# Mutations in a nanobody against a bacterial ABM domain-containing protein

Target, a bacterial ABM domain-containing protein: MIDALIDEPVTLINAFTVPVDEAERFLHRWKDNARIMARQPGFLQARMYRSLVDDVELRFINVAEWESGKALDAARANPEFRASALRIVDDPDLHVTPRPVVYQVALEVQPGDLL

Starting nanobody, numbered sequentially rather than by an antibody scheme: QVQLQESGGGLVQAGGSLRLSCTTSGFISMFQTISWFRQAPGEEREFVGAILIHGTGTDYADSVKGRFTISRDNAKNTFYLQMNSLKTEDTAVYYCAASFLLSSTKPENYVYWGQGTQVTVSS

Backbone model:
């Protein structure tokens, strides 16, 4: 259930559909949001992945690691984050569809592991 | 650019059932959670339950667990609150709301709100 994610480390994977001609505007807006997140307690790291090809549905995927679901929710309750996220939603020149889903690590493999 | 609209409220006898709808429009996919809240006259808004927008996870207030169920129909951009075994204390205006948070029962963490729909449970 939702409550089971609160105290455990989580990974937020936010997949985006982004029109080809909006990619740079989207990244510019996202950087502002990312700067806010990077200062929040419990933020560990994030990487925004860009597809090597333009004709895929999910052109950008952001993978963010957090110490806990509580830390992630506290960060998303931050007023600066909310304002930044709404600027993306309310920008008439952006037609981005985000799909944020929260995960936990189910399997981790290192070089040489004997699984 | 996000709009939420509740419907389905009305008068029902105690023990009865009612299904509320929350129809969404605009860019709802950026949010994590749709929740139902309710407010009786003179009271603060009270959390009823929540559903993940990008998944099937749900959570409920203790006072409604086992009686209320949240579901959705993606083809209609609609979330539902099925209320069974209704009690007079369930009488309230019911709201749906959207949040960026994975889990929160606090109204201040919800960004967009519907206008509300009245549910009245008579004895």
């Amino acid at each position: 259930m939702i409550d089971a994610l609160i105290d455990e480390p989580v990974t937020l994977i936010n997949a985006f559909t982004v029109p080809v001609d909006e990619a740079e505007r989207f990244l510019h807006r996202w950087k502002d949001n990312a700067r806010i997140m990077a200062r929040q307690p419990g933020f560990l790291q994030a990487r925004m992945y860009r597809s090597l090809v333009d004709d895929v549905e999910l052109r950008f995927i952001n993978v963010a690691e957090w110490e806990s679901g509580k830390a992630l929710d506290a960060a998303r309750a931050n007023p600066e984050f909310r304002a930044s996220a709404l600027r993306i939603v309310d920008d008439p020149d952006l037609h981005v569809t985000p799909r944020p889903v929260v995960y936990q690590v189910a399997l981790e493999v290192q070089p040489g592991d004997l699984l | 650019q996000v709009q939420l609209q509740e419907s389905g409220g009305g008068l029902v006898q105690a023990g009865g059932s009612l299904r509320l709808s929350c129809t969404t429009s605009g860019f709802i996919s950026m949010f994590q959670t749709i929740s139902w809240f309710r407010q009786a006259p003179g009271e603060e808004r009270e959390f009823v339950g929540a559903i993940l927008i990008h998944g099937t996870g749900t959570d409920y207030a203790d006072s409604v667990k086992g009686r209320f169920t949240i579901s959705r129909d993606n083809a209609k951009n609609t979330f539902y609150l099925q209320m069974n075994s209704l009690k007079t204390e369930d009488t309230a205006v019911y709201y749906c709301a959207a949040s960026f948070l994975l889990s929160s029962t606090k109204p201040e963490n919800y960004v967009y709100w519907g206008q509300g729909t009245q549910v009245t449970v008579s004895s």

All structures and effects on binding here are computational predictions, not measurements.

1. Leu52Ile + Leu101His. In the starting design, the first parent, Leu52 in CDR2 touches target Ile2, and Leu101 in CDR3 lies against target Asp73, Arg76 and Ala77. For this binder, the pair is predicted to hinder binding. His101 hydrogen-bonds to Asp73, but Ile52 has no steady contact and binder Phe27 and Phe100 lose some packing, which may outweigh that bond.

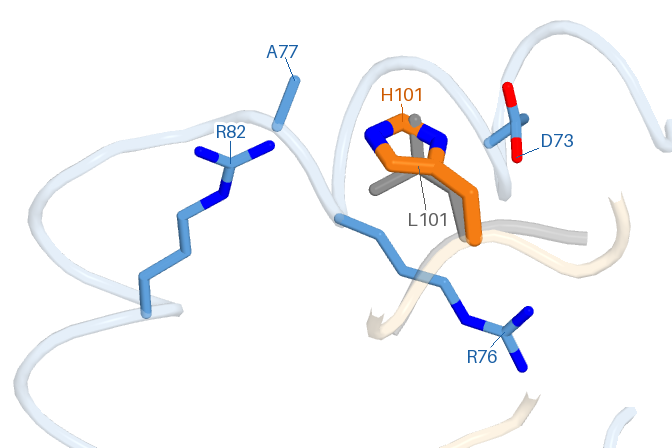
Leu101His near target Asp73, Arg76 and Ala77, with the old side chain gray, the new one orange and target residues blue. In every panel, a dashed line is a polar contact in that particular model; the description keeps to bonds found in a majority of the models.

2. Phe100Ala + Leu101Phe. Phe100 rests against the target's helical residues Arg76, Phe81, Arg82 and Ala85, with Leu101 alongside. If the binder is given both mutations, it will likely bind far worse. No reliable pose emerges; removing the well-packed ring at 100 is a plausible cause, though it is not tested alone.

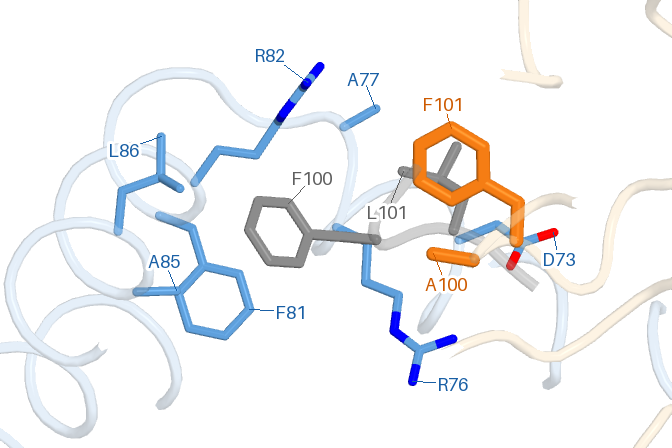
Phe100Ala + Leu101Phe beside target Asp73, Arg76, Phe81 and Arg82.

3. Ala50Val + Phe100Met + Leu101Ile. Ala50 in CDR2 grazes target Ile2, while Phe100 and Leu101 flank target Arg76. The predicted interface is worse than the parent's. Val50 reaches Ile2 and Ile101 keeps target Asp73 and Arg76, but Met100 makes only glancing contact. A flexible chain seems a poor substitute for the ring.

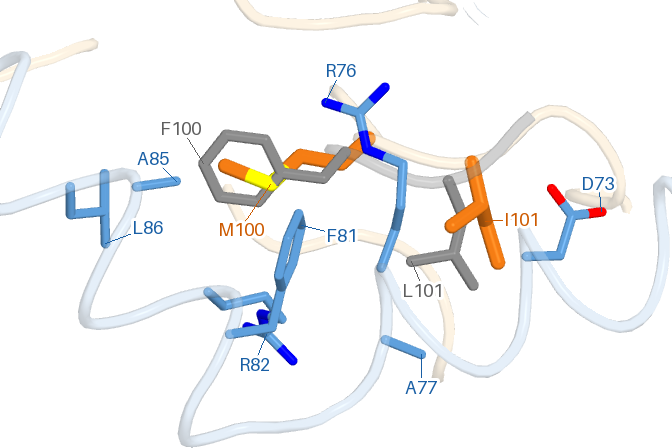
Phe100Met + Leu101Ile beside target Asp73, Arg76, Arg82 and Leu86.

4. Leu52Thr + Glu108Asp. Leu52 touches target Ile2, and Glu108 in CDR3 has a backbone hydrogen bond to target Arg82. With these mutations, the modelled binder holds the target far more loosely. Asp108 keeps its bond, but Thr52 loses Ile2 and binder Phe27 sheds most of its packing. Like isoleucine, β-branched threonine may fit poorly at 52.

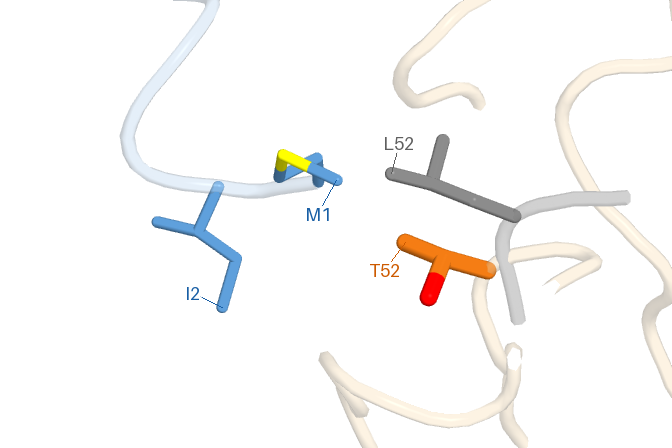
Leu52Thr near target Met1 and Ile2.

5. Ser29Ile + Asn109Pro. Ser29 in CDR1 hydrogen-bonds to the backbone of target Pro98, and Asn109 brushes target Ala77 and Arg82. The pair is expected to weaken the complex greatly. The binder cannot be placed with confidence, so contacts offer no explanation, although proline could distort CDR3.

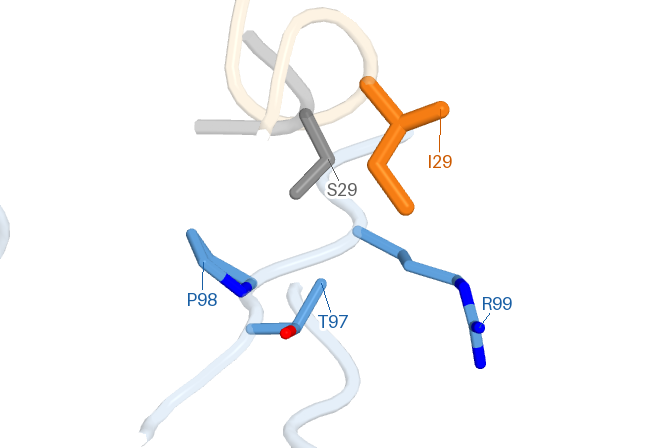
Ser29Ile near target Thr97, Pro98 and Arg99.

6. His54Leu + Leu101Phe + Tyr110His. His54 in CDR2 lies along the target strand at Arg99, Pro100 and Val101. Leu101 meets the helix around target Arg76, and Tyr110 skims target Arg82. The predicted affinity trails the parent's by a wide margin. The pose is uncertain, as in the earlier trial containing Phe101, so a large ring there may crowd the helix.

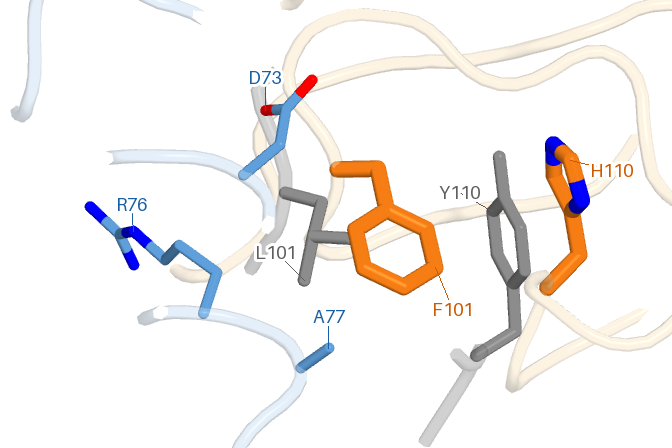
Leu101Phe + Tyr110His with target Asp73, Arg76 and Ala77.

7. Asp59Pro + Glu108Thr + Asn109Ile. Asp59 in CDR2 sits near the like-charged target Asp3, Glu108 bonds to target Arg82, and Asn109 lightly touches that arginine. For this binder, the set is predicted to hinder binding severely. There is no dependable pose. Any relief of charge repulsion may be outweighed by backbone strain from proline or the β-branched residues.

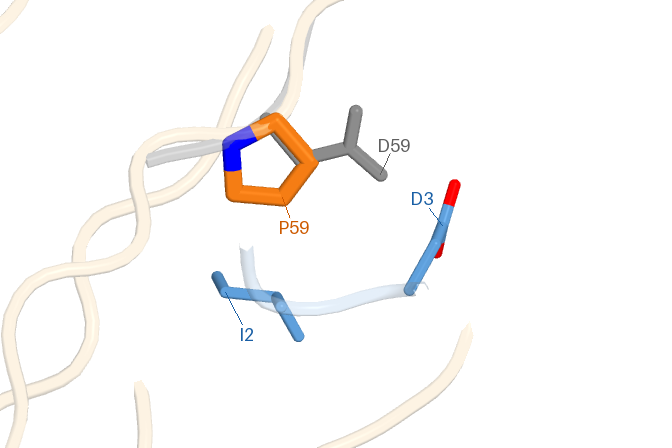
Asp59Pro near target Ile2 and Asp3, with the variant laid onto the parent's pose.

8. Met30Val + Gln32Phe. In CDR1, Met30 touches target Ala85, Val89 and Pro98, and Gln32 hydrogen-bonds to the backbone of target Pro100. Given these mutations, the binder will likely bind about as before, and the parent stays. Val30 loses Ala85 but gains a backbone bond to target Arg76. Phe32 trades its hydrogen bond for packing against target Leu12, Arg76, Pro100 and Val102. Gains and losses appear to cancel.

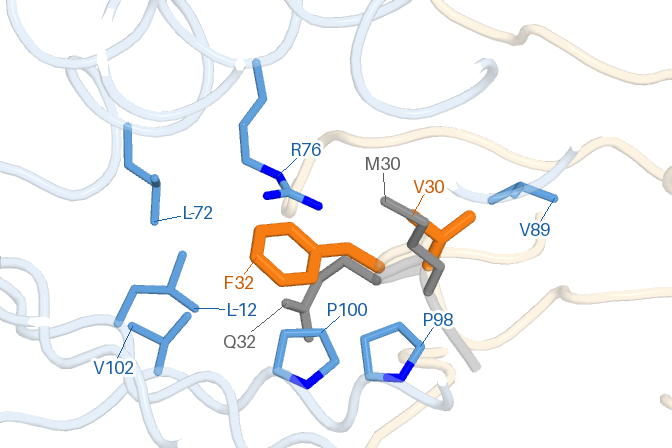
Met30Val + Gln32Phe among target Leu12, Arg76, Val89, Pro98 and Pro100.

9. Met30Phe + Val111Tyr. Met30 occupies the hydrophobic patch around target Val89, and Val111 in CDR3 touches target Leu86. The predicted interface is about equal to that of the parent, which is kept. Phe30 reaches target Ile88 and Val96, and Tyr111 hydrogen-bonds to target Arg82. Binder Phe27 loses contacts in the same patch, perhaps offsetting these gains.

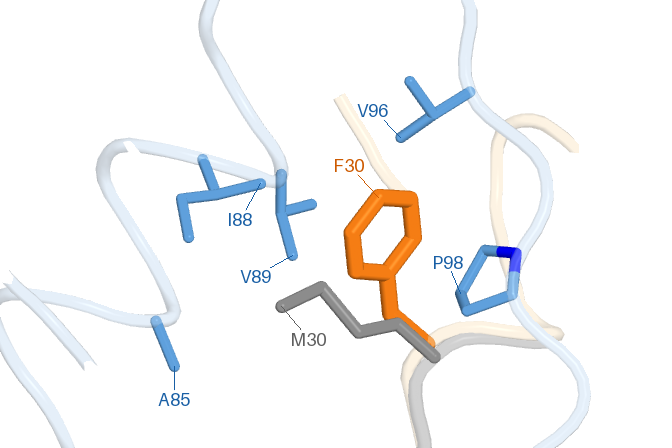
Met30Phe among target Ile88, Val89, Val96 and Pro98.

10. Ser29Phe + Gln32Phe + Leu102Tyr. Ser29 and Gln32 bond to the target strand's backbone. Leu102 in CDR3 touches target Leu5 and Val102 and has a backbone bond to target Asp73. With these mutations, modelled binding is far looser. No reliable pose is found. Phe32 is tolerated in trial 8, so the added bulk at 29 or 102 is more suspect.

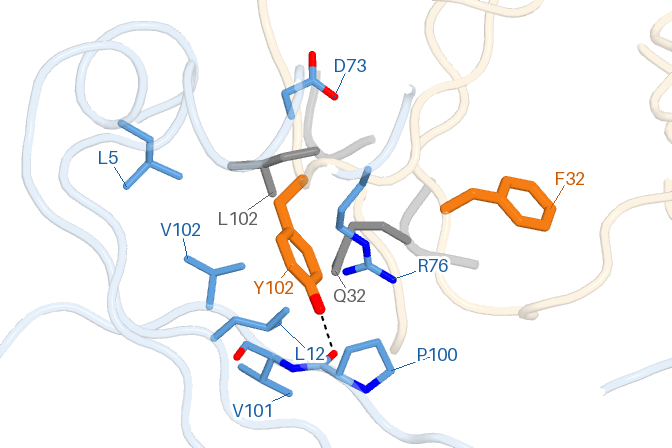
Gln32Phe + Leu102Tyr near target Leu5, Asp73, Pro100 and Val102.

11. Phe100Ile + Val111Ile. Phe100 spans target Arg76, Phe81, Arg82 and Ala85, and Val111 touches target Leu86. The pair is expected to weaken the complex. Ile111 keeps Leu86, whereas Ile100 loses Arg82 and Ala85, suggesting that this surface needs the breadth of a ring as well as hydrophobicity.

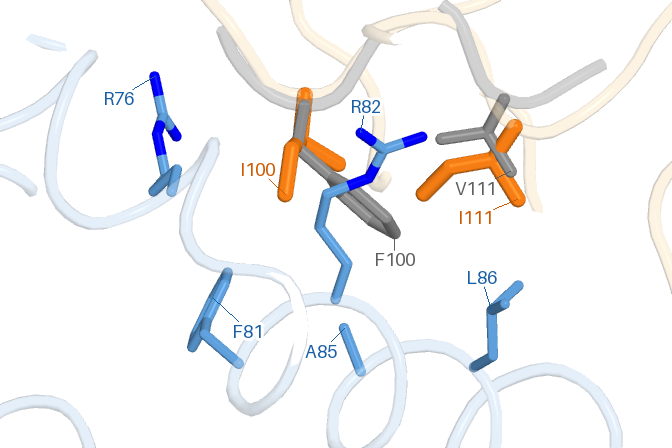
Phe100Ile + Val111Ile beside target Phe81, Arg82, Ala85 and Leu86.

12. Gln32His + Leu102Asn. Gln32 bonds to target Pro100, and Leu102 lies against target Leu5 and Val102. The predicted affinity falls far below the parent's. The pose is too uncertain to read, but polar asparagine is probably ill suited to those nonpolar neighbours.

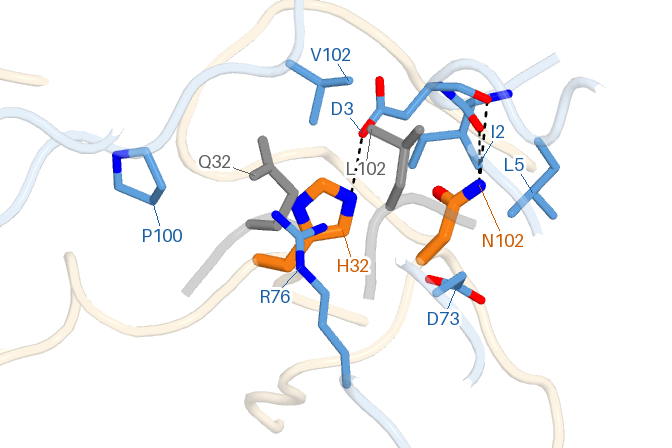
Gln32His + Leu102Asn near target Leu5, Asp73, Pro100 and Val102.

13. Met30Trp + His54Tyr + Leu101Ala. Met30 touches target Ala85, Val89 and Pro98; His54 covers target Arg99 to Val101; Leu101 meets target Asp73, Arg76 and Ala77. For this binder, the set is predicted to help binding, and the variant becomes the parent. Trp30 contacts target Phe16, Ile88, Val89, Val96 and Pro98, partly replacing binder Phe27. Tyr54 keeps the strand contacts, and Ala101 still touches Arg76 and Ala77. Fuller coverage of the hydrophobic patch may contribute, though no mutation is isolated.

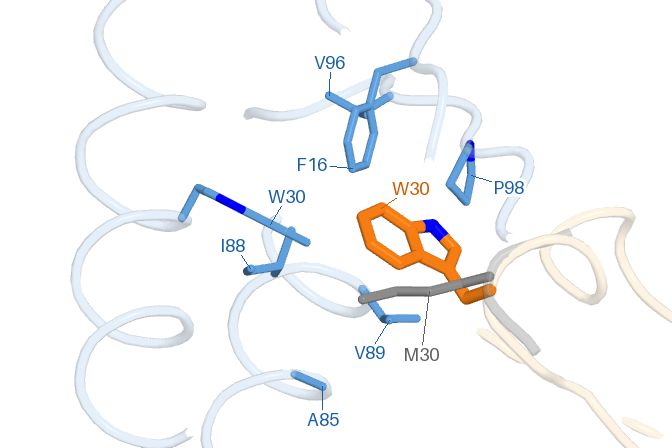
Binder Met30Trp among target Phe16, Trp30, Ile88, Val89, Val96 and Pro98.

14. Phe100Ser + Leu102Ile + Tyr112Asn. In the new parent's CDR3, Phe100 touches target Phe81, Arg82, Ala85 and Leu86, and Leu102 meets target Leu5. Tyr112 rests on Leu86 and hydrogen-bonds to target Asp90. Given these mutations, the binder will likely bind far worse. It has no trustworthy pose, but the result fits the decline seen whenever Phe100 is replaced.

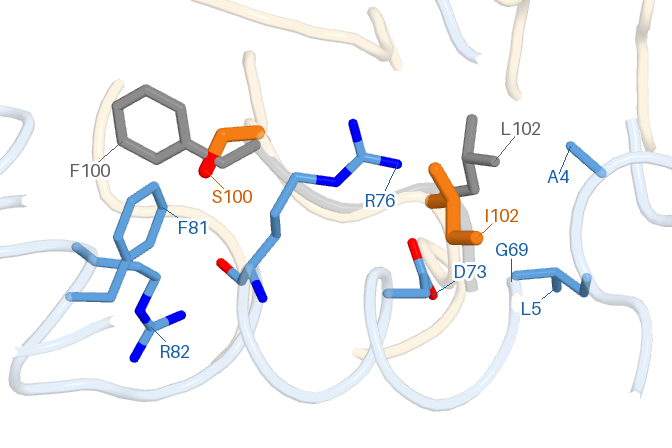
Phe100Ser + Leu102Ile, laid onto the parent's pose, near target Leu5, Asp73, Phe81 and Arg82.

15. Ser29Asn + Ser103Gly. Ser29 now rests against target Pro98, while Ser103 in CDR3 touches target Leu5 and hydrogen-bonds to target Asp73. The predicted interface roughly matches the parent's, so neither mutation is kept. Asn29 retains Pro98, and Gly103 only grazes target Met1 and Ile2. The contacts do not explain why the lost bonds cost so little.

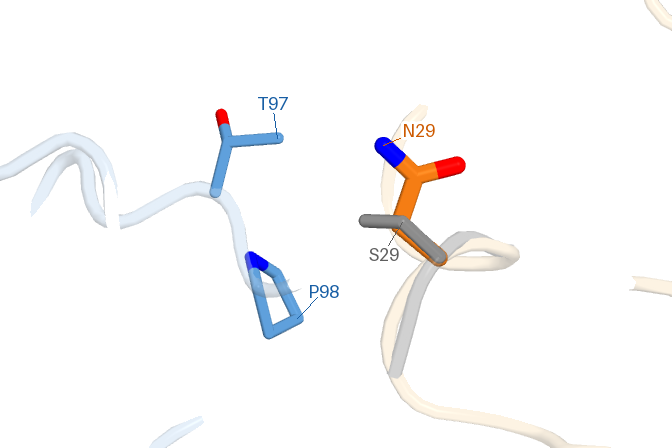
Ser29Asn beside target Thr97 and Pro98.

16. Ser29Leu + Leu102Met. Ser29 touches target Pro98, and Leu102 touches target Leu5 while its backbone bonds to target Asp73. With this pair, modelled binding is tighter, and both mutations are carried forward. Those contacts persist, and Met102 adds target Ala4. Leucine may offer the proline more nonpolar surface, while unbranched methionine may fit the target's N-terminal loop better.

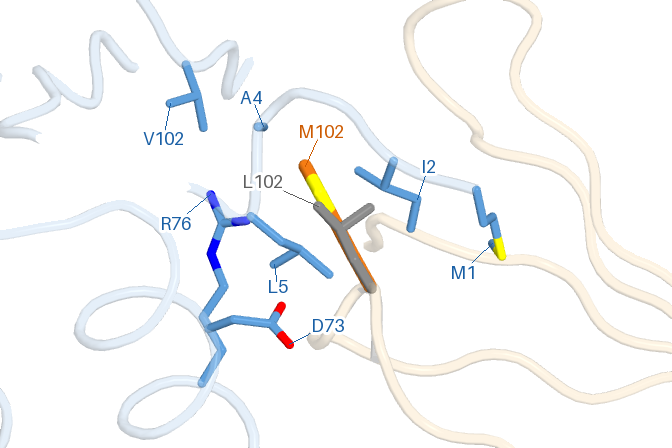
Leu102Met near target Ile2, Ala4, Leu5 and Asp73.

17. Trp30Phe + Tyr54His. Binder Trp30 reaches across the hydrophobic patch to target Phe16, and Tyr54 covers target Arg99 to Val101. The pair is expected to weaken the complex. Phe30 misses Phe16, His54 keeps only target Pro100, and binder Gln32 loses its bond to the strand. The larger ring therefore seems useful at one or both positions.

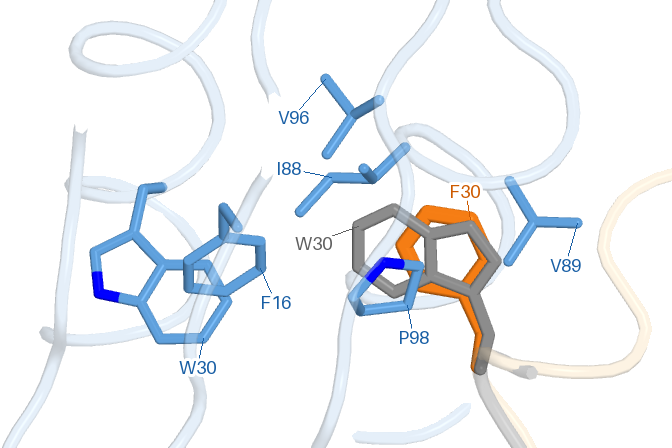
Binder Trp30Phe among target Phe16, Ile88, Val89, Val96 and Pro98.

18. Tyr54Glu + Val111Ile. Tyr54 lies along the target strand, and Val111 touches target Arg82 and Leu86. The predicted affinity trails far behind the parent's. Glu54 scarcely reaches target Pro100, binder Gln32 again loses its bond, and Ile111 loses Leu86. Despite the nearby target Arg99, a negative charge at 54 apparently cannot replace aromatic packing.

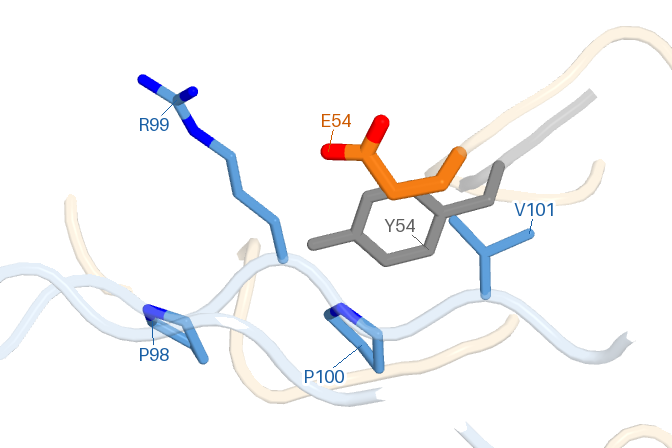
Tyr54Glu beside target Arg99, Pro100 and Val101.

19. Val111Asp + Tyr112Ile. Val111 touches target Arg82 and Leu86, and Tyr112 touches Leu86 and bonds to target Asp90. For this binder, the pair is predicted to help binding, and it is kept. Asp111 preserves the packing and adds a salt bridge to Arg82, while Ile112 holds Leu86 without the Asp90 bond. The charge pairing plausibly outweighs that loss, though the mutations are not separated.

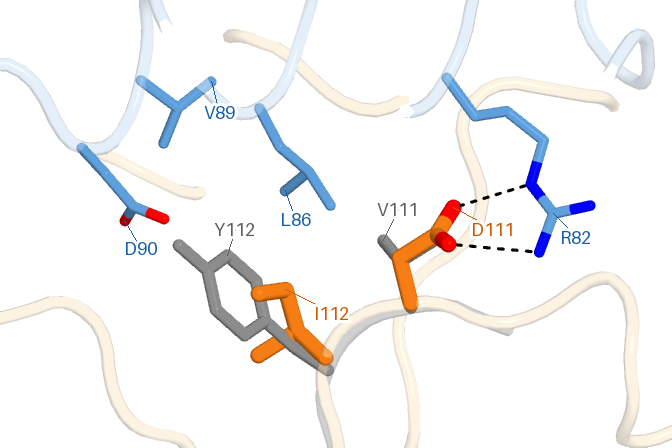
Val111Asp + Tyr112Ile beside target Arg82, Leu86 and Asp90.

The best design comes from trial 19 and carries Ser29Leu + Met30Trp + His54Tyr + Leu101Ala + Leu102Met + Val111Asp + Tyr112Ile. It has a confidently modelled interface and is predicted to bind far better than the starting nanobody.

Final sequence: QVQLQESGGGLVQAGGSLRLSCTTSGFILWFQTISWFRQAPGEEREFVGAILIYGTGTDYADSVKGRFTISRDNAKNTFYLQMNSLKTEDTAVYYCAASFAMSSTKPENYDIWGQGTQVTVSS

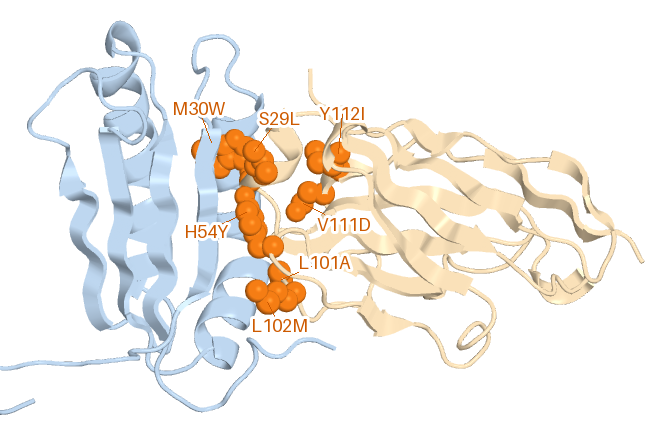
The final complex, with the target pale blue, the binder pale orange and side chains that differ from the start as orange spheres.

Against this target, the predictions favor an interface carried by aromatic binder residues: Trp30 in the hydrophobic patch around target Phe16 and Val89, Tyr54 along target Arg99 to Val101, and Phe100 against target Phe81, Arg82, Ala85 and Leu86. Around these, they favor nonpolar side chains at binder positions 29 and 112, a small one at 101, a flexible hydrophobic one at 102, and an acidic one at 111 facing target Arg82. Binder Gln32, Ser103 and Glu108 supply hydrogen bonds, although the first two appear replaceable.

The predictions disfavor removing the ring at binder position 54 or 100, β-branching at 52, a bulky residue at 101, tyrosine, asparagine or isoleucine at 102, and proline at 59 or 109. Because every trial combines mutations, each single-position preference remains an inference.